Fitting a nanobody to an ABM domain-containing protein

The site on this target, an ABM domain-containing protein, posed a mixed chemical problem. Aromatic and aliphatic side chains lay among arginines, a lysine and glutamates, so a binder had to cover greasy surface without stranding charged groups away from water.

Target sequence: MTAGAIEVVLYHLSDDPDRVLPAYHEASRRMAGTAGLLGNKLLHALGEPRSYVVVSRWTGWEAFTAWESGPAHKDQTAPLRPLRDTARDRPFEIYRELASYPGDRVVTPAADVTEGV

Starting nanobody sequence: DVQLVESGGGLVQPGGSLRLSCAASGFTQPIILMGWFRQAPGKEREFIGAISEEGADTFYAVSEKGRFTISRDNSKNTLYLQMNSLRPEDTAVYYCAALVWDRSDQGFAHYWGQGTLVTVSS

Predicted starting complex, target first:
Amino acid sequence: MTAGAIEVVLYHLSDDPDRVLPAYHEASRRMAGTAGLLGNKLLHALGEPRSYVVVSRWTGWEAFTAWESGPAHKDQTAPLRPLRDTARDRPFEIYRELASYPGDRVVTPAADVTEGV
Amino acid sequence: DVQLVESGGGLVQPGGSLRLSCAASGFTQPIILMGWFRQAPGKEREFIGAISEEGADTFYAVSEKGRFTISRDNSKNTLYLQMNSLRPEDTAVYYCAALVWDRSDQGFAHYWGQGTLVTVSS
């Protein structure tokens, strides 16, 4: 199996939205320029007012592993760590991206479209 | 004590095969991923591949050409690396790694084995 893009999801819990956003911005500022980091985002659960999720997207396991096991990783994520959702058994999830489509254009493959199902 | 112990390294001729093992012990929380890395002299550590919790999914580095196969023995918490069609450039120290969630830090952490040397030479 060839490694592909992965998404790392971290769950946060807070009564105070004014704590979450500044912590997210600071962590993101510290992580800027990390090799293989394709981006990250902060999500607020519309049905769960205290729930906030940070999703980071990586070119693959190589980049994530190099960053996670490196010396800068803990200091970069420190602003968000106090906000982790400790009530969850798994305050994280890791996904391997299997497929995606751009939503703003029609993609026409060079080969037979019947393989797209 | 958390331990990862690699074994099975040694001297092998080009074109040969070798199977490495990594025994995991002392983990109090589930291991999210186990994987293999290698480091040749003068080079940075290189990811080879990993297998997910309970063995449901296996990933390989983009550079991997299909000569290596990762598997896991669930009953013994042991990771394997089957290496075929070995070449002199595969000479390296091979490391087992485990990814866990550290509840005290509320973050991921890696554990590493001591490494096992594979030498491919005629």

All structures and changes in binding described here came from prediction, not experiment. Numbering runs sequentially along each chain and follows no antibody scheme.

In the starting model, binder residues Leu33, Phe47 and Phe59 gathered around target Trp61. From the binder's CDR3 loop, Trp101 lay against target Leu10, Pro91 and Phe92, while Phe108 met target Val8, Phe64, Glu68, Phe92 and Ile94. Each mutant was made from the best design so far and compared with it.

The first mutant changed Thr58 to Tyr in CDR2 and Leu99 to Ile in CDR3, and was computed to be unfavorable. Position 58 merely traded a glancing contact with target Met1 for one with target Arg96. Leu99 had brushed target Phe64, Glu68 and Ile94, whereas isoleucine settled against target Trp61. Binder Tyr60 also lost its backbone hydrogen bond to target Ala3. Neither substitution could be blamed alone, and both were dropped.

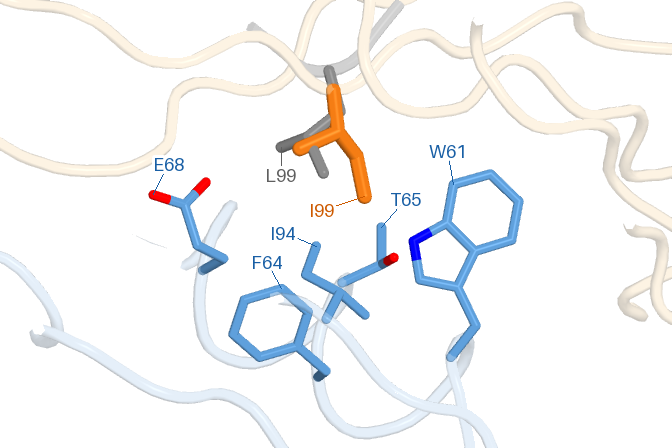
Leu99 to Ile near target Trp61, Phe64 and Ile94, with the old side chain gray, the new one orange and target residues blue. Throughout, dashed lines are the polar contacts of just the one model drawn; some don't hold up in repeat predictions, and the text doesn't count them.

Pro30 to Glu, in CDR1, was computed to be neutral. Proline had no stable partner, and glutamate formed a salt bridge with target Arg90. However, binder Glu53 lost its bridge to that same arginine, and binder Asp57 parted from target Arg96. The new charge pair may only have replaced existing ones, and proline stayed.

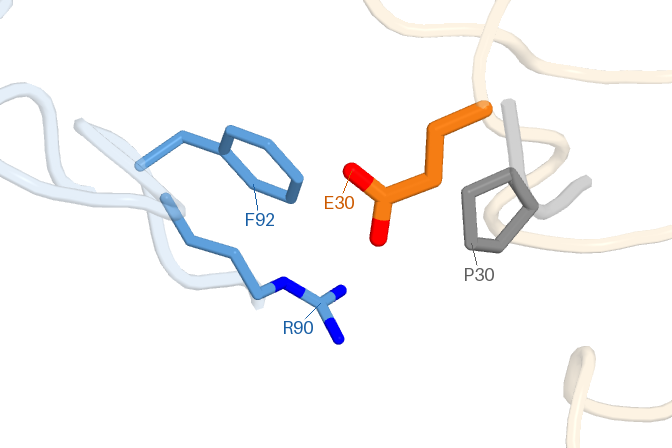
Pro30 to Glu, shown with target Arg90 and Phe92.

Pairing Thr58 to Leu with Gly107 to Leu left predicted binding about the same. Leu58 found no lasting contact. In CDR3, Leu107 rested on target Lys74 and Arg81, where glycine had only grazed the arginine. The long carbon stems of these basic residues can accommodate a leucine, but binder Asp105 lost its backbone hydrogen bond to target Arg81, among other shifts that perhaps offset the gain. The starting design remained in place.

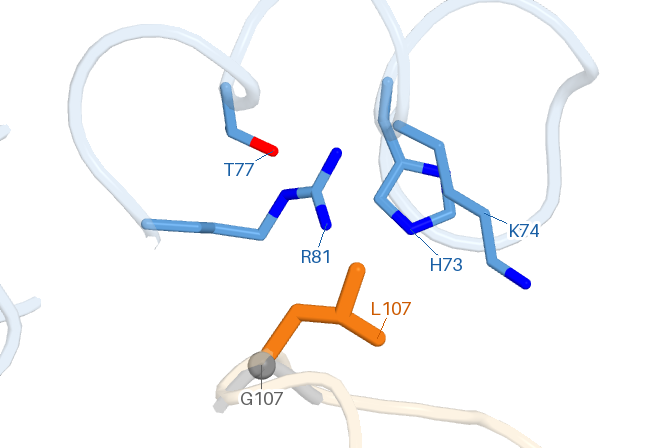
Gly107 to Leu beside target His73, Lys74, Thr77 and Arg81.

Leu33 to Ile, in CDR1, was computed to be favorable. Both isomers packed against target Trp61, but with isoleucine present, binder Leu99 also reached that ring and binder Trp112 gained a hydrogen bond to target Ser69. Moving the side-chain branch nearer the backbone may have improved the fit around the tryptophan enough to outweigh losses such as the bridge from binder Asp57 to target Arg96. This mutant became the best design so far.

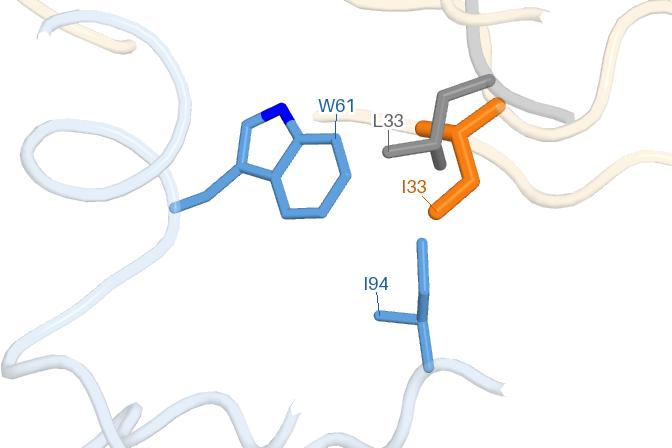
Leu33 to Ile, shown with target Trp61 and Ile94.

The next mutant combined Leu99 to Val with Phe108 to Ile, and the computed effect was strongly unfavorable. Valine scarcely reached target Trp61, on which leucine had rested. Ile108 still met target Phe64 and Phe92 but gave up Val8, Glu68 and Ile94. Both CDR3 side chains had shrunk, probably leaving the hydrophobic surface poorly covered, and neither was kept.

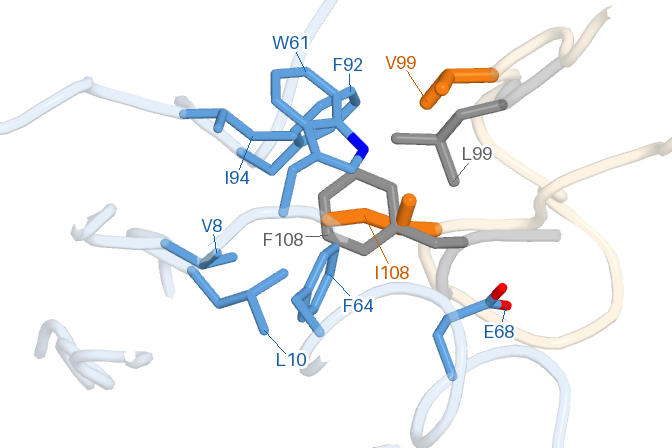
Phe108 to Ile and Leu99 to Val among target Val8, Trp61, Phe64, Phe92 and Ile94.

Phe59 to Val in CDR2, together with Phe108 to Tyr, was computed to be highly unfavorable. No reliable bound arrangement emerged, so the new contacts could not be read. Valine removed a ring that had covered target Trp61 and Arg96, while tyrosine added a hydroxyl at a largely nonpolar spot. Either could have caused the damage.

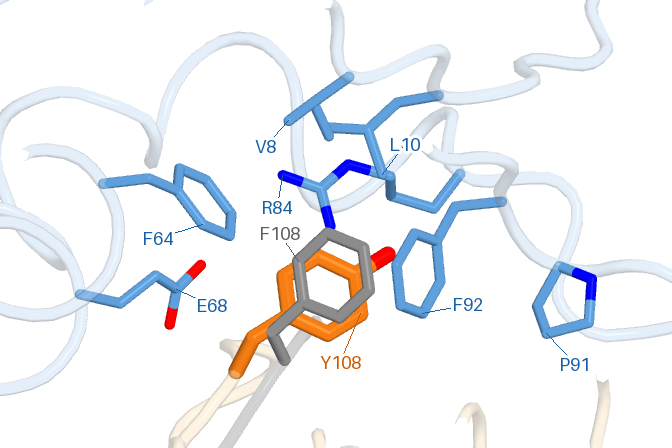
Phe108 to Tyr, shown with target Val8, Phe64, Glu68 and Phe92.

Changing Trp101 to Ile alone was computed to be very unfavorable. The broad indole ring had spanned target Leu10, Pro91 and Phe92, and isoleucine held only the proline. Binder Asp105 also lost its salt bridge to target Lys74. Contacts gained elsewhere did not compensate, which suggested that this patch needed a large, flat side chain.

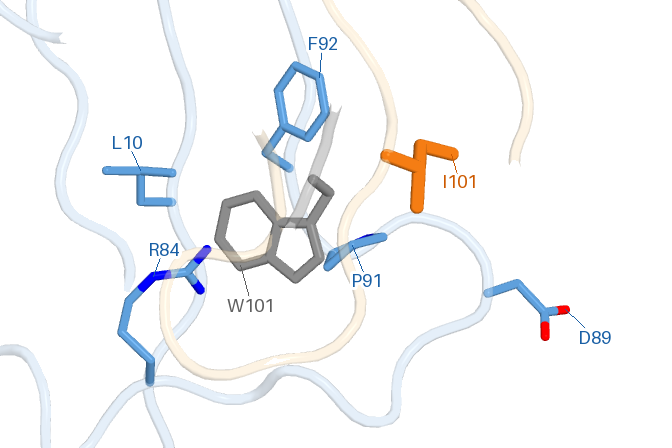
Trp101 to Ile beside target Leu10, Pro91 and Phe92.

For Leu99 to Tyr, the computed change was unfavorable. Tyrosine kept the contact with target Trp61 and extended to target Thr65, but binder Phe37 and His110 both lost their hold on that threonine. His110 also gave up a backbone hydrogen bond to target Glu68. The larger ring seemed to gain ground at its neighbors' expense, and leucine was retained.

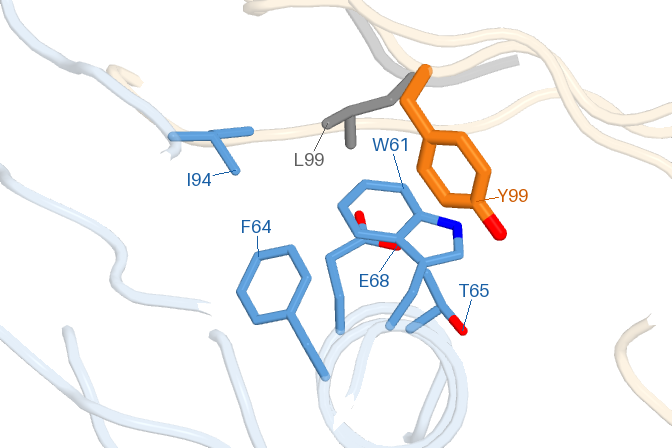
Leu99 to Tyr, shown with target Trp61, Thr65 and Glu68.

Gly107 to Asp and Phe108 to Lys, adjacent in CDR3, were together computed to be strongly unfavorable. Unlike glycine, aspartate formed salt bridges with target Lys74 and Arg84 and a hydrogen bond with target His73, though it lay near the like charge of target Glu68. Lysine kept much of the ring's packing but brought a positive charge into greasy surroundings close to target Arg84. That cost plausibly overwhelmed anything the aspartate offered, and the pair was discarded.

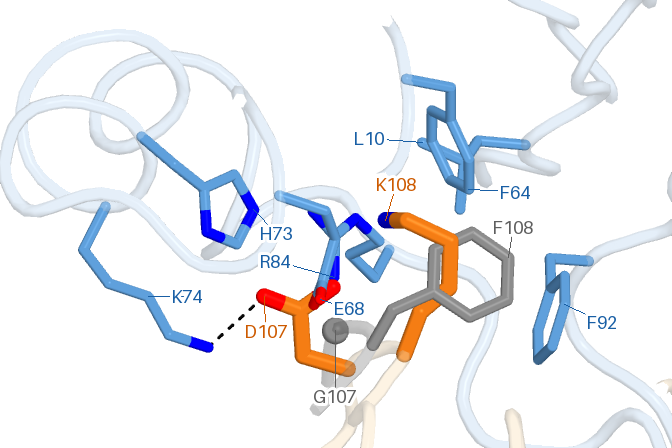
Phe108 to Lys and Gly107 to Asp among target Phe64, Glu68, His73, Lys74 and Arg84.

Gln106 to Trp made little computed difference. Both residues formed a backbone hydrogen bond to target Arg84 and lay against target Arg84 and Thr86. Tryptophan additionally reached target Pro91, while binder His110 lost its backbone bond to target Glu68. A main-chain interaction can survive a change of side chain, which may explain the tolerance at this CDR3 position. Glutamine stayed.

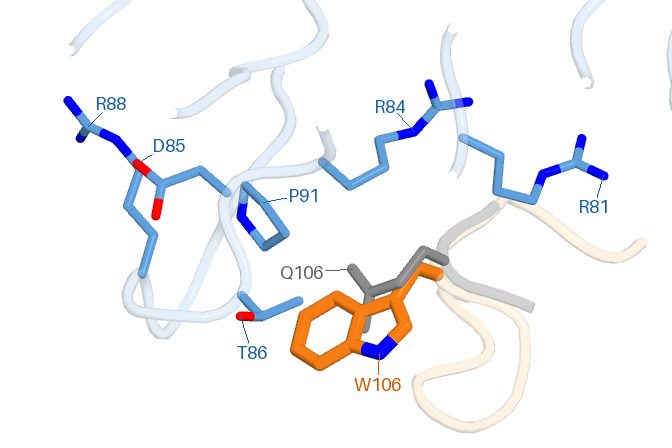
Gln106 to Trp beside target Arg84, Thr86 and Pro91.

On its own, Phe108 to Lys was computed to be highly unfavorable. The nanobody could no longer be placed on the target with confidence. This mutant isolated position 108, supporting the inference that a flexible, charged chain was a poor replacement for a ring among target Val8, Phe64, Phe92 and Ile94.

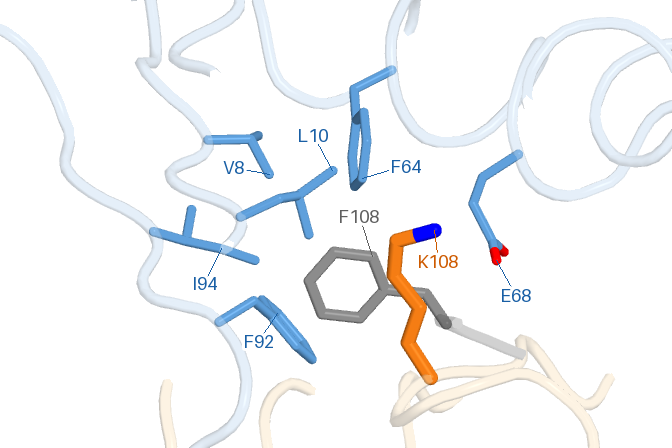
Phe108 to Lys, shown with target Val8, Phe64, Phe92 and Ile94.

A mutant carrying Ile33 to Leu and, in CDR3, Ala109 to Tyr was computed to be very unfavorable. Leucine still touched target Trp61, and Tyr109 made a backbone hydrogen bond to target Glu68, which alanine had only skimmed. Hydrogen bonds from binder Phe47 to target Glu62 and from binder Trp112 to target Ser69 disappeared. Undoing the earlier gain at position 33 probably contributed, but the contacts did not clearly explain so large a drop.

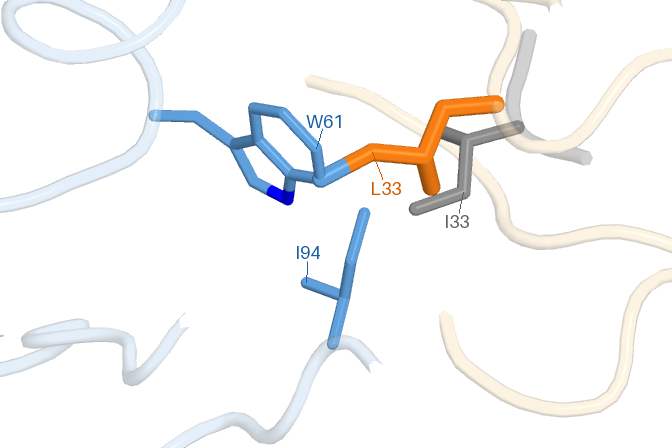
Ile33 to Leu beside target Trp61 and Ile94.

When Phe108 to Ile was joined by His110 to Tyr, the computed result was strongly unfavorable. Histidine had packed against target Thr65 and Glu68 and hydrogen-bonded to the glutamate, but the mutant gave no trustworthy complex for comparison. Loss of the ring at 108 was a likely cause, given the earlier mutants, while the tyrosine's share remained unknown.

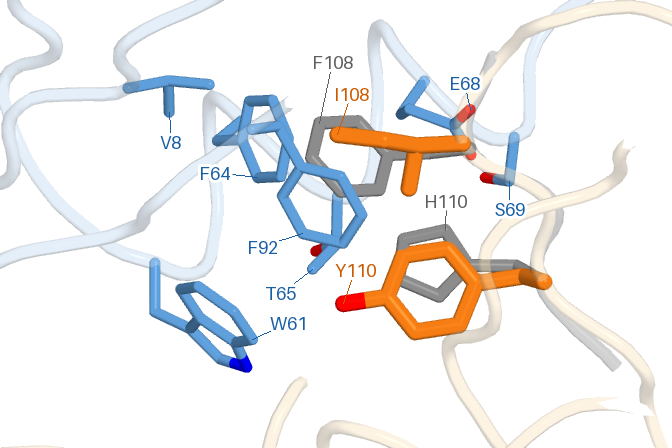
Phe108 to Ile and His110 to Tyr, shown with target Phe64, Thr65, Glu68 and Phe92.

Gly107 to Asp with His110 to Ile was computed to be favorable. Where glycine had offered almost nothing, aspartate formed salt bridges with target Lys74, Arg81 and Arg84 and hydrogen bonds with target His73 and Thr77. This basic cluster presumably outweighed repulsion from nearby target Glu68. Ile110 gave up histidine's hydrogen bonds but lay along the target helix at Thr65, Glu68 and Ser69. The credit could not be divided, and both substitutions joined Ile33 in the best design so far.

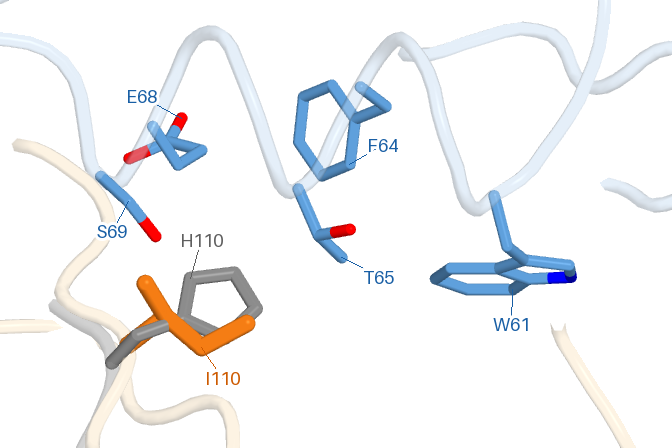
His110 to Ile beside target Thr65, Glu68 and Ser69.

Glu54 to Arg, in CDR2, was computed to be roughly neutral. A salt bridge with target Arg90 gave way to packing between the two arginines, despite their like charges. Arginines can stack, and water screens exposed charges, either of which might have softened the reversal. Glutamate was retained.

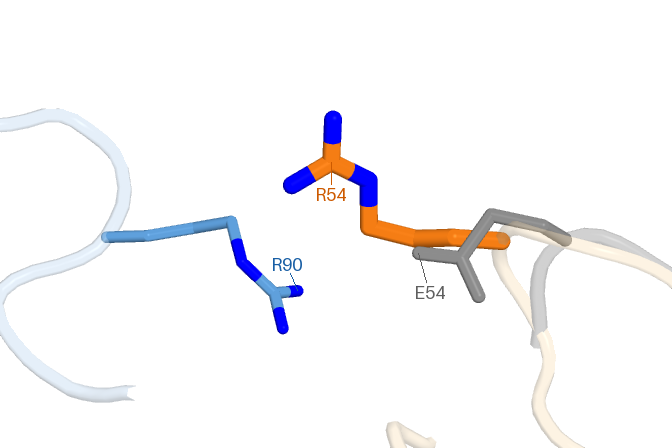
Glu54 to Arg, shown with target Arg90.

The combination of Trp101 to Met and Ile110 to Gln was computed to be highly unfavorable. Methionine touched target Arg90, Pro91 and Phe92 but, like isoleucine before it, missed target Leu10. Glutamine exchanged some helix packing for hydrogen bonds to target Thr65 and Glu68, and binder Asp107 lost its bond to target Thr77. The missing indole was the likelier culprit, since removing it alone had been costly.

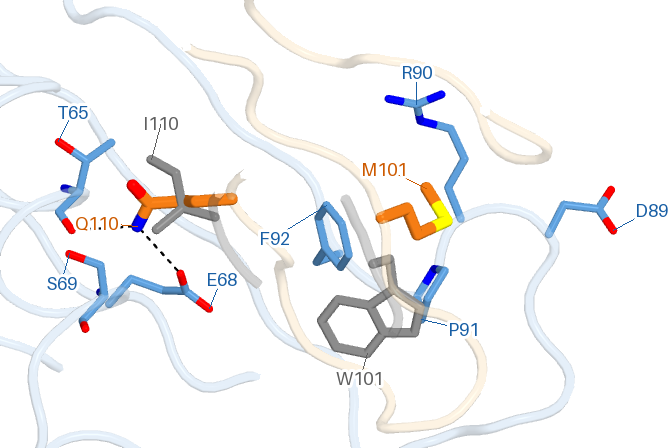
Trp101 to Met and Ile110 to Gln among target Thr65, Glu68, Arg90, Pro91 and Phe92.

With Ile33 to Arg and Asp107 to Leu, the computed change was strongly unfavorable. Arginine still lay against target Trp61 but brought a charge to a hydrophobic contact. Leucine rested on target Lys74 and Arg81 without any of aspartate's salt bridges or hydrogen bonds. Both changes may have mismatched their surroundings, and neither was kept.

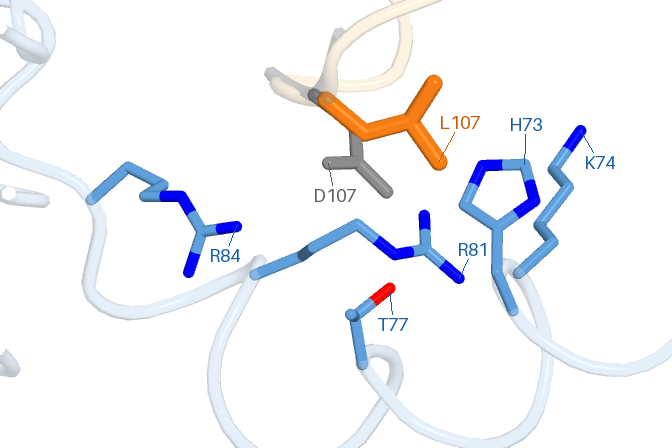
Asp107 to Leu beside target His73, Lys74, Thr77, Arg81 and Arg84.

The best design overall carried Leu33 to Ile, Gly107 to Asp and His110 to Ile. It was predicted to bind far better than the starting nanobody, and its interface was modelled with confidence.

Final sequence: DVQLVESGGGLVQPGGSLRLSCAASGFTQPIIIMGWFRQAPGKEREFIGAISEEGADTFYAVSEKGRFTISRDNSKNTLYLQMNSLRPEDTAVYYCAALVWDRSDQDFAIYWGQGTLVTVSS

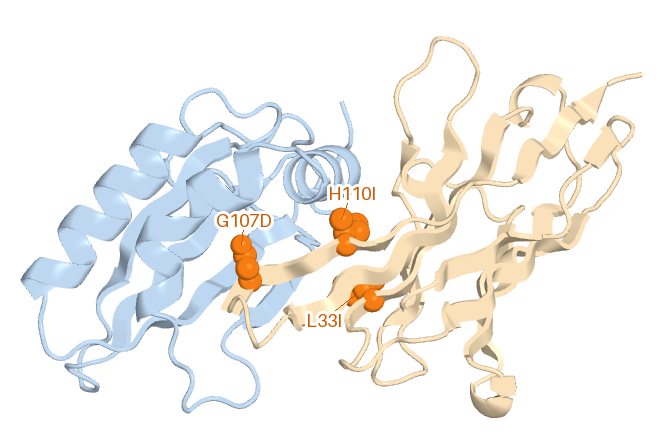
The whole final complex, with the target pale blue, the binder pale orange and side chains that differ from the start as orange spheres.

Against this target, the predictions favored a binder with aromatic anchors in CDR3: tryptophan at 101 over target Leu10, Pro91 and Phe92, and phenylalanine at 108 among target Val8, Phe64, Phe92 and Ile94. Near target Trp61 and Phe64, aliphatic shape appeared to matter, with isoleucine preferred at binder position 33 and leucine at 99. The predictions also favored, as a pair, aspartate at 107 facing target Lys74, Arg81 and Arg84, and isoleucine at 110 along the target helix.

The substitutions tried at binder positions 30, 54 and 106 offered little, even when they added contacts. What the predictions argued against was replacing either aromatic anchor, putting a positive charge at 108 or crowding position 99 with a ring. They favored keeping the hydrophobic center closely fitted and placing negative charge where the target's basic side chains could surround it.